# Mutating a minibinder against a bacterial nucleotidyltransferase family protein

The target is a bacterial nucleotidyltransferase family protein, or possibly one domain of it: MITDQQKEIVLKHLKPLHPFKVGIFGSYARGENSCQSDLDILVSLDYSKRISLLDLIGVEQDISDELGIKVDLVTEKSLSPLIRPYVEQDINYIFK

The starting binder has 89 residues: DDDDDDLKFAIKALIKALMNAGDWSPDIRDKLAKVNDDIKKDDDDDDEIEEVLDLLYDYFQGKDKQLYKYIKKAARLLYRRRKRRRKRR

Predicted structure:
């Protein structure tokens, strides 16, 4: 799991997107991460806001650069039905 | 530069996937063909590639996990290219 300081960095960069929930899932949430693991972040966004792919990639990269960890920033809308149950099983909300 | 070659390859492959997946208007098909041609001539710009990536993202979001991940990988390559070109200017 990530530290409190790392959580604050994540939330700082996500703040301009106005998320109503942010969670960590995958290997970091399970304590199974390695040096090659991505930090998997689920962000819940208001559908009334226009957020482009490059906006998301920019935030993802800014988090990654500050943490020194590869980040995969995922919206709920992009989550496939096949992986949703596994994400929900692992998810650790850092903001809601 | 390897990232630029990777981006061009990815965009050409993704345009092919998009053209095979849907029944697009002549305007969209012409835009996609123009982007392919600009890549072949080494005359592509970031704005036209971003437009293609946004169309791909909107069309494939939530439908195909592998294509979605590949689209994001291409978007990361474009993001890096835009940062390099902005520093040069």
């Amino acid at each position: 799991m990530i530290t409190d300081q790392q959580k604050e960095i994540v939330l700082k960069h996500l703040k301009p997107l106005h998320p109503f929930k942010v969670g960590i899932f995958g290997s970091y949430a399970r304590g199974e991460n390695s040096c090659q693991s991505d930090l998997d972040i689920l962000v819940s966004l208001d559908y009334s806001k226009r957020i482009s792919l490059l906006d998301l990639i920019g935030v993802e990269q800014d988090i990654s650069d500050e943490l020194g960890i590869k980040v995969d920033l995922v919206t709920e809308k992009s989550l496939s039905p096949l992986i949703r149950p596994y994400v929900e099983q692992d998810i650790n909300y850092i903001f809601k | 530069d390897d990232d630029d070659d990777d981006l061009k390859f990815a965009i050409k492959a993704l345009i092919k996937a998009l053209m095979n997946a849907g029944d697009w208007s002549p305007d969209i098909r012409d835009k996609l063909a123009k982007v392919n041609d600009d890549i072949k001539k080494d005359d592509d710009d970031d704005d036209e590639i971003e437009e293609v990536l946004d169309l791909l993202y909107d069309y494939f979001q939530g439908k195909d996990k592998q294509l979605y991940k590949y689209i994001k990988k291409a978007a990361r390559l474009l993001y890096r290219r835009r940062k390099r070109r902005r520093k040069r200017r």

The site on the target includes a helix bearing Leu53, Leu54, Ile57, Glu60 and Gln61, a strand from Val71 to Thr75, and the helical turns and loop from Lys77 to Ile83. Below, residues belong to the binder unless assigned to the target. All structures and binding outcomes here are computed, not measured. Each mutant is made from the running best, initially the starting binder, and compared with it.

## p.Gly62Val, p.Arg76Gln and p.Leu78Glu

In helix 3, Gly62 grazes target Lys77, Ser78 and Pro81. In helix 4, Arg76 lies against target Ile57 and forms salt bridges with target Glu60 and Asp72, while Leu78 brushes target Leu54. Might this mutant bind more poorly?

Yes, far poorer binding is expected, and no reliable complex emerges. Glutamine cannot form salt bridges, a plausible cause, though the other mutations may contribute.

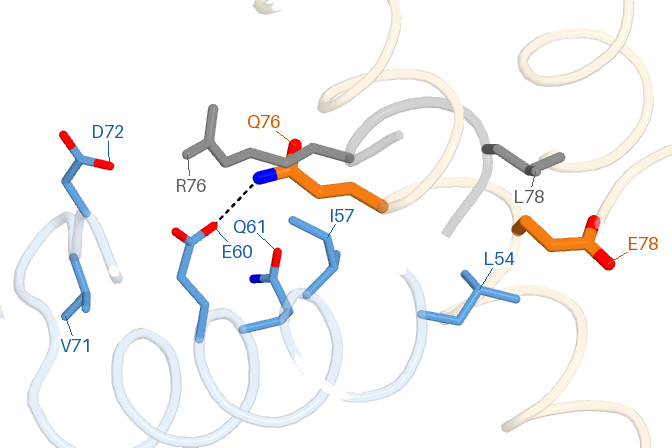
p.Arg76Gln and p.Leu78Glu near target Leu54, Ile57, Glu60 and Asp72, with old side chains gray, new ones orange and target residues blue. Each close-up shows one of several predicted models, with close polar atoms joined by dashes; the text counts only contacts that most of the models share.

## p.Tyr68His, p.Arg76Lys and p.Arg80Ser

Along helix 4, Tyr68 touches and hydrogen-bonds to target Ser78, Arg76 bridges two target acids, and Arg80 skims target Gln61. Would you agree that this mutant is a better binder?

The prediction disagrees: it binds worse. His68 keeps the contact without the hydrogen bond, and Ser80 has no steady partner. Lys76 retains target Ile57 and Glu60 but loses target Asp72, perhaps because lysine lacks arginine's broad charged group.

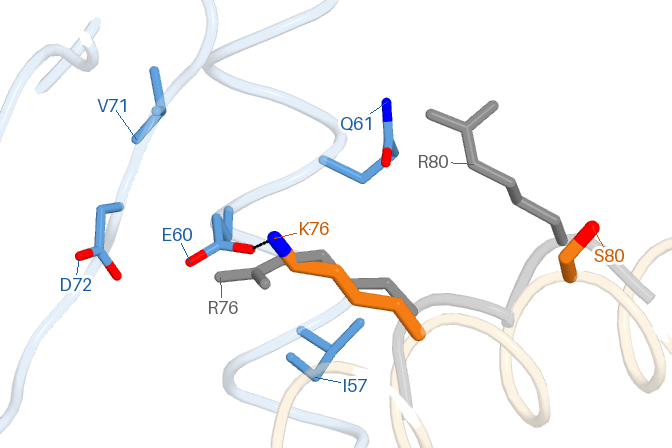
p.Arg76Lys and p.Arg80Ser near target Ile57, Glu60, Gln61 and Asp72.

## p.Tyr79Thr and p.Arg82Met

In helix 4, Tyr79 covers target Ile57, Gly58 and Gln61, and Arg82 rests on target Leu54. What would you anticipate from replacing both?

A steep decline is predicted, with no dependable placement of the binder. Threonine is probably too short to cover the surface that the ring does, though its effect is not isolated.

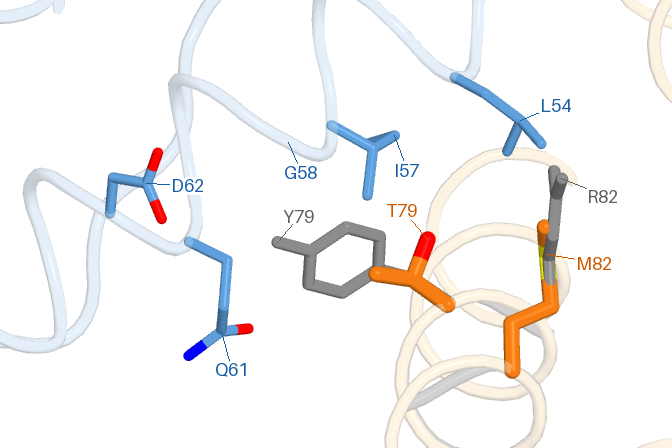
p.Tyr79Thr and p.Arg82Met near target Leu54, Ile57, Gly58 and Gln61.

## p.Lys72His and p.Arg80Ser

Lys72, in helix 4, pairs with target Glu60 and Asp72 and hydrogen-bonds to the backbone of target Leu73. Arg80 only grazes target Gln61. Is this mutant at least as good as the running best?

No, it is predicted to fall far short, and its docking is uncertain. Shorter and mostly uncharged, histidine seems a poor partner for the two acids.

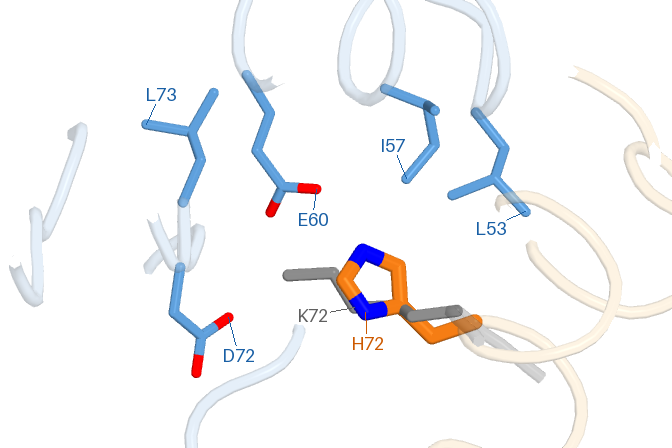
p.Lys72His near target Glu60, Asp72 and Leu73.

## p.Tyr57Lys and p.Gln61Leu

In helix 3, Tyr57 leans on target Leu53, and Gln61 on target Lys77 and Ser78. Do these mutations impair binding?

Yes, severely, in the prediction, which yields no trustworthy complex. Trading an aromatic ring for a charge beside a leucine may be costly, as may putting leucine against polar residues.

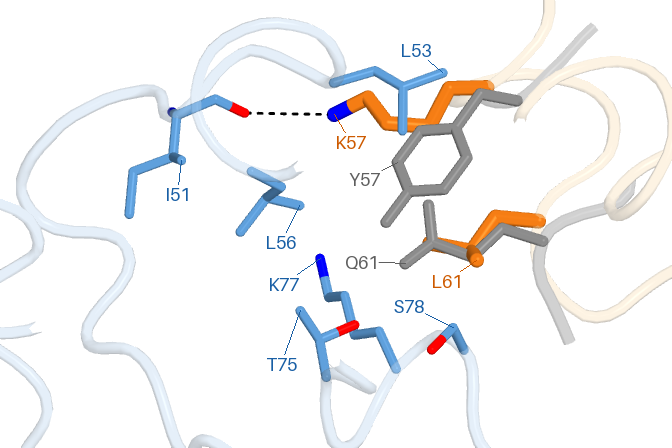
p.Tyr57Lys and p.Gln61Leu near target Leu53, Lys77 and Ser78.

## p.Lys72Tyr and p.Ala75Gln

Lys72 engages the target's acids and strand backbone, while Ala75, a turn along helix 4, nestles against target Leu53 and Ile57. Does this mutant gain or lose affinity?

It loses much of its predicted affinity and finds no convincing position. Tyrosine removes the charge, and glutamine may crowd a snug hydrophobic spot. Either could suffice.

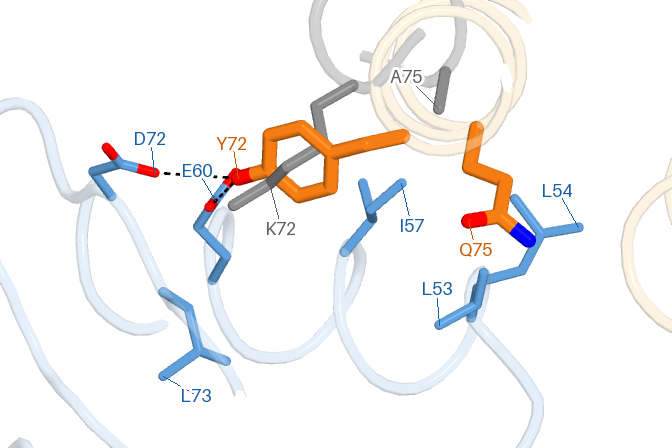
p.Lys72Tyr and p.Ala75Gln near target Leu53, Ile57, Glu60 and Asp72.

## p.Leu53Met and p.Ala75Tyr

The binder's Leu53, in helix 3, just reaches the target's own Leu53. Ala75 sits against target Leu53 and Ile57. Should we expect poorer binding?

Yes, much poorer binding is expected, with no credible complex. A ring may not fit where alanine's methyl group sits, although methionine could share the blame.

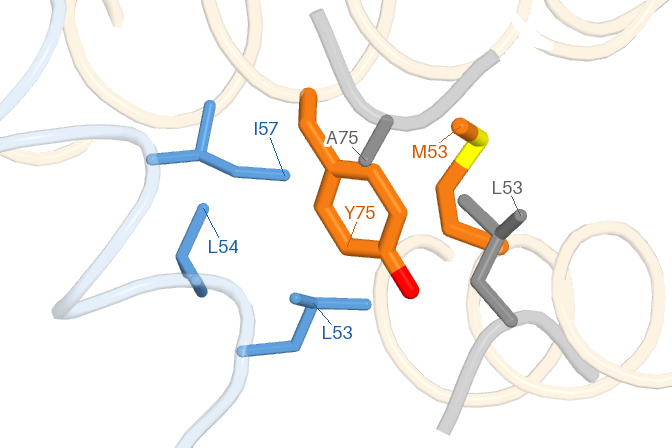
p.Leu53Met and p.Ala75Tyr near target Leu53, Leu54 and Ile57.

## p.Phe60Met and p.Lys65Leu

Neither Phe60 in helix 3 nor Lys65 in helix 4 steadily touches the target. Suppose someone calls this mutant a better binder: do you agree?

The prediction agrees, and the mutant becomes the running best. Neither new side chain makes a steady target contact, so contacts do not explain the gain.

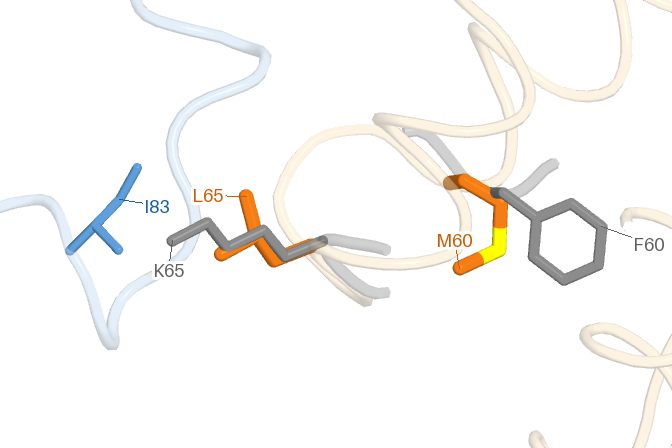
p.Phe60Met and p.Lys65Leu, shown with target Ile83.

## p.Lys41Ala, p.Glu50Ala and p.Arg86Ala

Glu50, in helix 3, rests on target Leu54. Lys41 in helix 2 and Arg86 in helix 4 have no steady target partner. What outcome would you anticipate?

Essentially no change is predicted, and the running best stays. Ala50 only brushes target Leu54 and the other alanines make no lasting contact, suggesting that these three side chains contribute little.

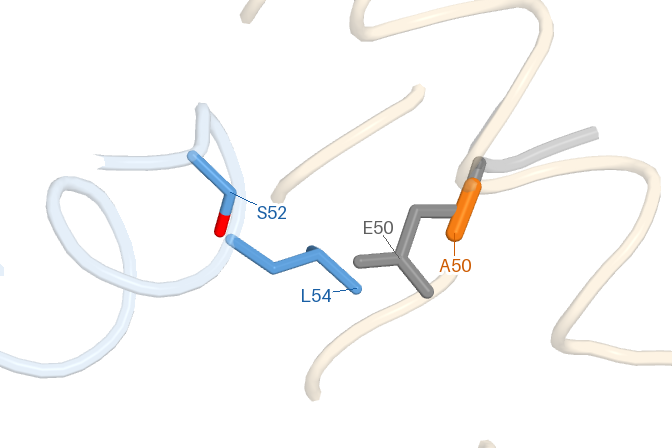
p.Glu50Ala near target Ser52 and Leu54.

## p.Ala75Phe and p.Arg82Ile

Ala75 meets target Leu53 and Ile57, and Arg82 meets target Leu54. Does this more hydrophobic mutant at least match the running best?

No, its predicted binding is far weaker and its placement unreliable. Glutamine, tyrosine and phenylalanine at 75 all accompany large losses, which suggests limited room, though none is tested alone.

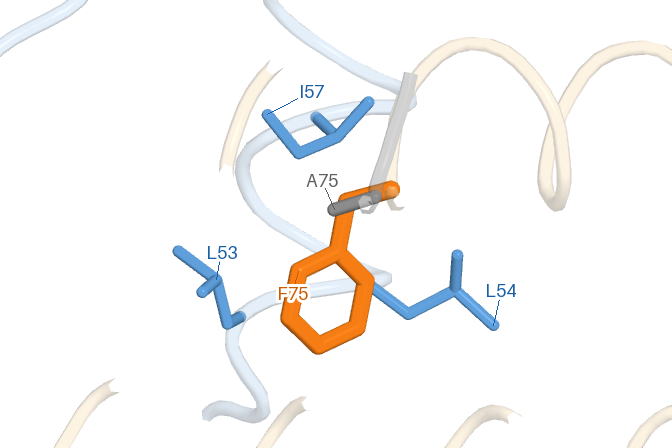
p.Ala75Phe near target Leu53, Leu54 and Ile57.

## p.Gly62Glu and p.Tyr79Arg

Gly62 lightly touches the target from Lys77 to Pro81, and Tyr79 lies across target Ile57, Gly58 and Gln61. Is binding impaired?

Yes, modelled binding is greatly impaired, with no well-defined complex. Arginine is long but may not replace a ring on this surface, and any side chain at 62 might crowd the target.

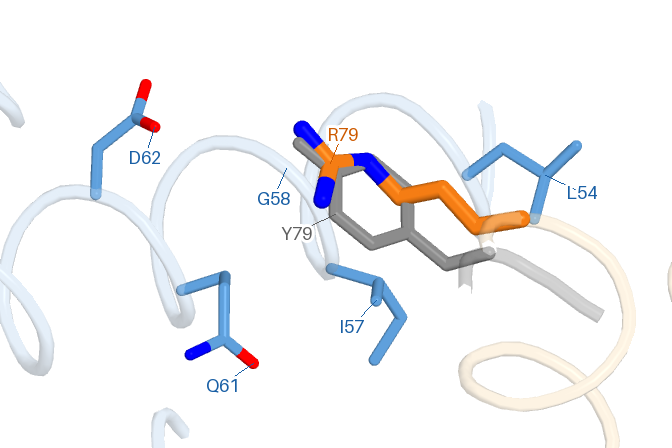
p.Tyr79Arg near target Ile57, Gly58 and Gln61.

## p.Glu50Gln and p.Lys72Arg

Glu50 contacts target Leu54, while Lys72 holds target Glu60, Asp72 and the backbone of target Leu73. Do these conservative mutations gain or lose affinity?

They lose predicted affinity. Gln50 and Arg72 keep all those contacts, leaving the loss unexplained. Since position 50 appears tolerant of alanine, arginine's bulkier tip is the likelier suspect.

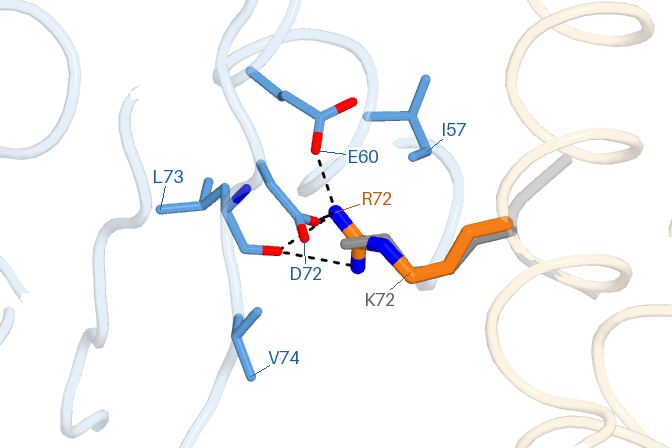
p.Lys72Arg near target Glu60, Asp72 and Leu73.

## p.Leu53Met and p.Ile71Lys

The binder's Leu53 and, in helix 4, Ile71 both graze target Leu53. Might this mutant bind more poorly?

Yes, far more poorly by prediction, with no settled docking. Lysine may bring charge into hydrophobic packing, but p.Leu53Met now appears in two large losses and could matter too.

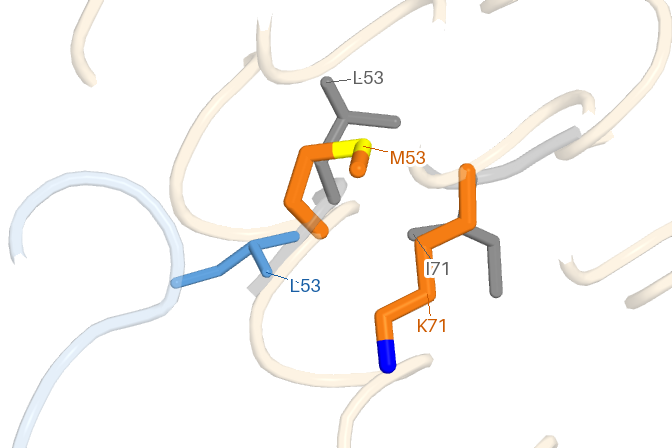
p.Leu53Met and p.Ile71Lys near target Leu53.

## p.Gln61Ala, p.Leu65Glu and p.Tyr68Gly

Gln61 lies against target Lys77 and Ser78, Leu65 has no steady target contact, and Tyr68 touches and hydrogen-bonds to target Ser78. Would you agree that this mutant binds better?

It is indeed predicted to bind better, and becomes the running best. Ala61 keeps target Ser78, Glu65 reaches target Ile83, and Gly68 loses contact. Target Lys77 now packs against the binder's Tyr57 and forms a salt bridge with the binder's Asp58. Smaller side chains may let helix 3 settle closer, and the Tyr68 hydrogen bond appears dispensable here.

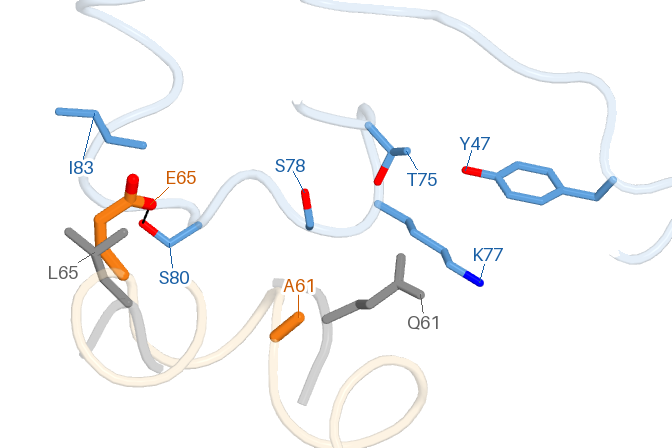
p.Gln61Ala and p.Leu65Glu near target Lys77, Ser78 and Ile83.

## p.Lys12Leu and p.Leu78Gln

Lys12, in helix 1, makes no steady target contact, and Leu78 now rests on target Leu54. What would you anticipate for binding?

An improvement is predicted, and both mutations are carried forward. Leu12 has no target partner and Gln78 only skims target Leu54, which the binder's Tyr79 now contacts. Glutamine may make room for that ring, or Leu12 may help the fold.

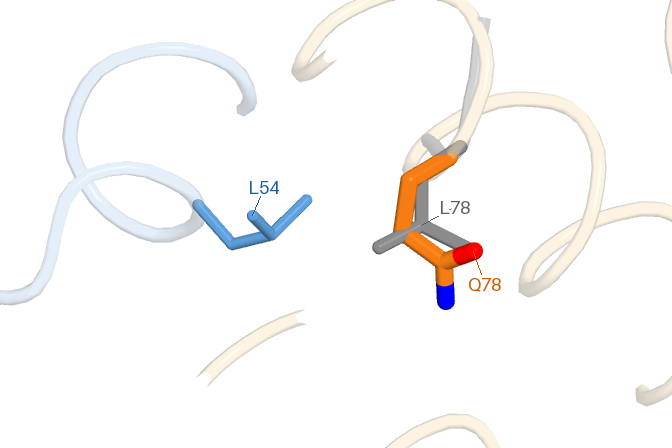
p.Leu78Gln near target Leu54.

## p.Gln78Phe and p.Arg82Leu

Gln78 and Arg82 each touch target Leu54 only lightly. Is this mutant as good as the running best, or better?

No, it is predicted to fall short. Phe78 presses on target Leu54, Leu82 grazes it, and Gly62 gains a backbone hydrogen bond with target Ser78. However, Tyr57 loses its packing on target Leu56 and Lys77 and its hydrogen bond to target Thr75. Added bulk may shift the binder at Tyr57's expense.

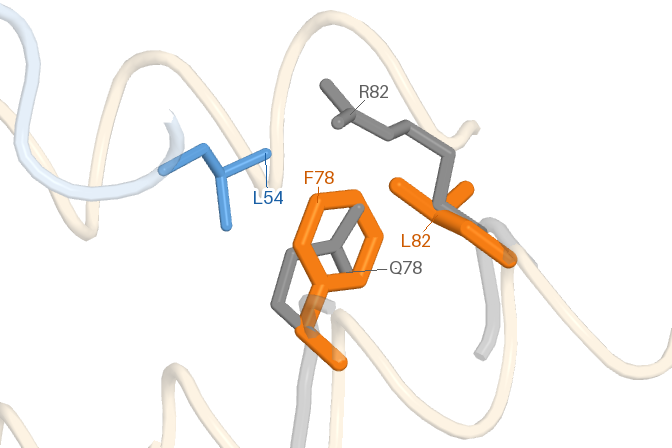
p.Gln78Phe and p.Arg82Leu near target Leu54.

## p.Glu65Leu and p.Gln66Glu

Glu65 lies against target Ile83, while its helix 4 neighbor Gln66 has no steady target contact. Is binding impaired?

Yes, in the prediction it is. Leu65 still meets target Ile83 and Glu66 gains no partner, but Tyr57 again loses target Leu56, Thr75 and Lys77. This end of helix 4 may influence how helix 3 sits.

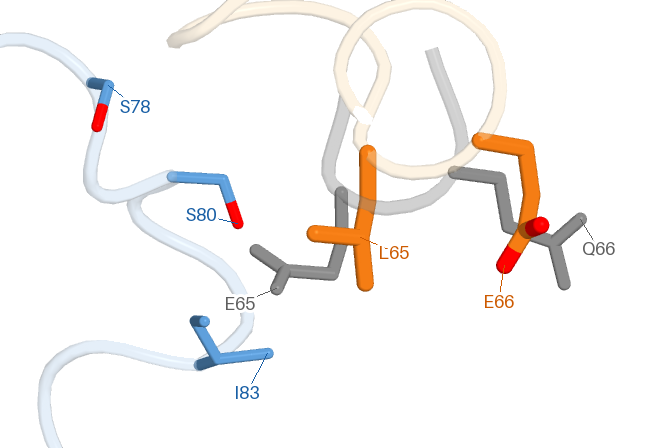
p.Glu65Leu and p.Gln66Glu near target Ser78, Ser80 and Ile83.

## p.Tyr57His and p.Arg82Leu

Tyr57 contacts target Leu53, Leu56, Lys77 and Ser78 and hydrogen-bonds to target Thr75. Arg82 brushes target Leu54. Is affinity gained or lost?

Predicted affinity is lost. His57 keeps only target Leu53, Ala61 loses target Ser78, and Leu82 still grazes target Leu54. Histidine probably lacks the reach of tyrosine's ring and hydroxyl, though p.Arg82Leu may contribute.

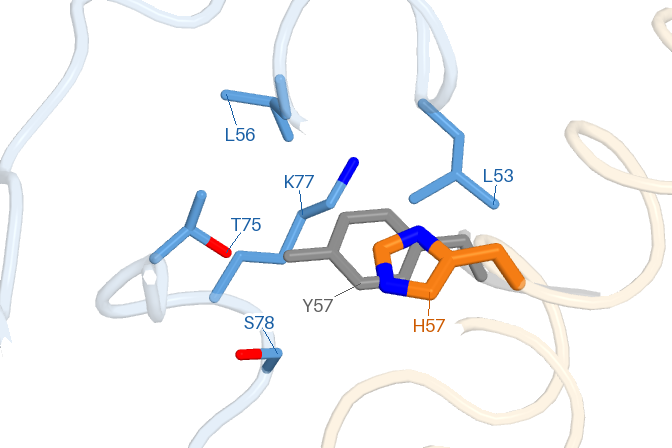
p.Tyr57His near target Leu53, Leu56, Thr75, Lys77 and Ser78.

## p.Ala61His and p.Glu65Asp

Ala61 sits on target Ser78, and Glu65 on target Ile83. Might this mutant bind more poorly?

Yes, poorer binding is expected. His61 touches target Lys77 and Ser78, and Asp65 keeps target Ile83 while adding a hydrogen bond to target Ser80. Yet Tyr57 loses target Leu56, Thr75 and Lys77, perhaps because a larger residue at 61 props helix 3 away.

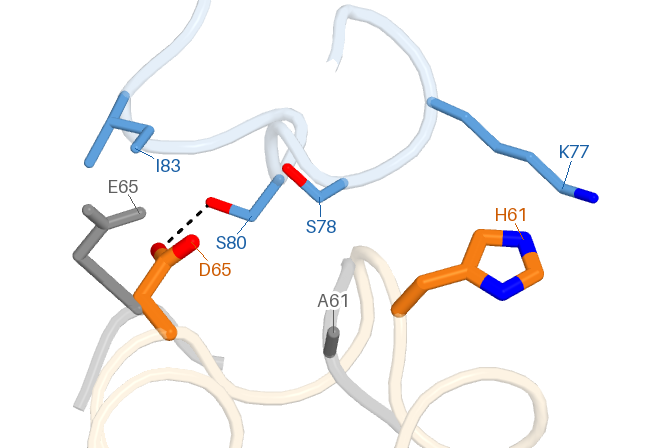
p.Ala61His and p.Glu65Asp near target Lys77, Ser78, Ser80 and Ile83.

## What this target wants from a binder

The overall best carries p.Lys12Leu, p.Phe60Met, p.Gln61Ala, p.Lys65Glu, p.Tyr68Gly and p.Leu78Gln. It is predicted to bind far better than the starting binder, with a confidently modelled interface: DDDDDDLKFAILALIKALMNAGDWSPDIRDKLAKVNDDIKKDDDDDDEIEEVLDLLYDYMAGKDEQLGKYIKKAARLQYRRRKRRRKRR

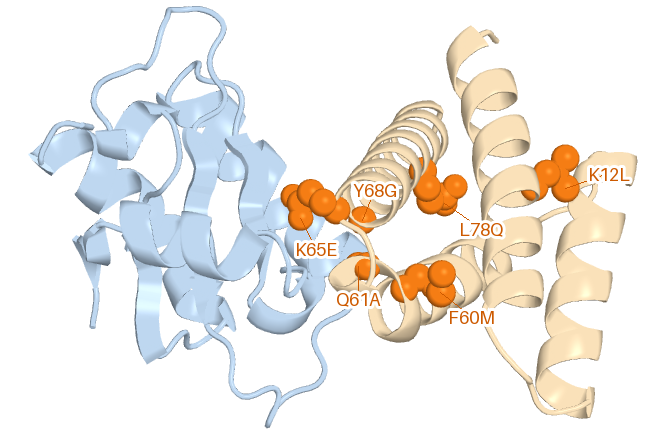
The final complex, with the target pale blue, the binder pale orange and side chains that differ from the start as orange spheres.

On helix 4, the predictions favor lysine at 72 for target Asp72 and the backbone of target Leu73, and arginine at 76 for target Glu60 and Asp72. They favor a small alanine at 75 against target Leu53 and Ile57, with tyrosine at 79 spanning target Leu54, Ile57, Gly58 and Gln61.

On helix 3, they favor tyrosine at 57, reaching target Leu56, Thr75 and Lys77, and aspartate at 58 to pair with target Lys77. Asp54 also touches target Ser52 and hydrogen-bonds to the backbone of target Leu53. Small residues at 61, 62 and 68, glutamate at 65 and glutamine at 78 accompany this fit.

Because mutations come in groups, individual roles remain inferences. Still, the predictions argue against bulk at 75, replacing Lys72 or Arg76 even conservatively, removing either key tyrosine, and adding contacts that cost Tyr57 its own.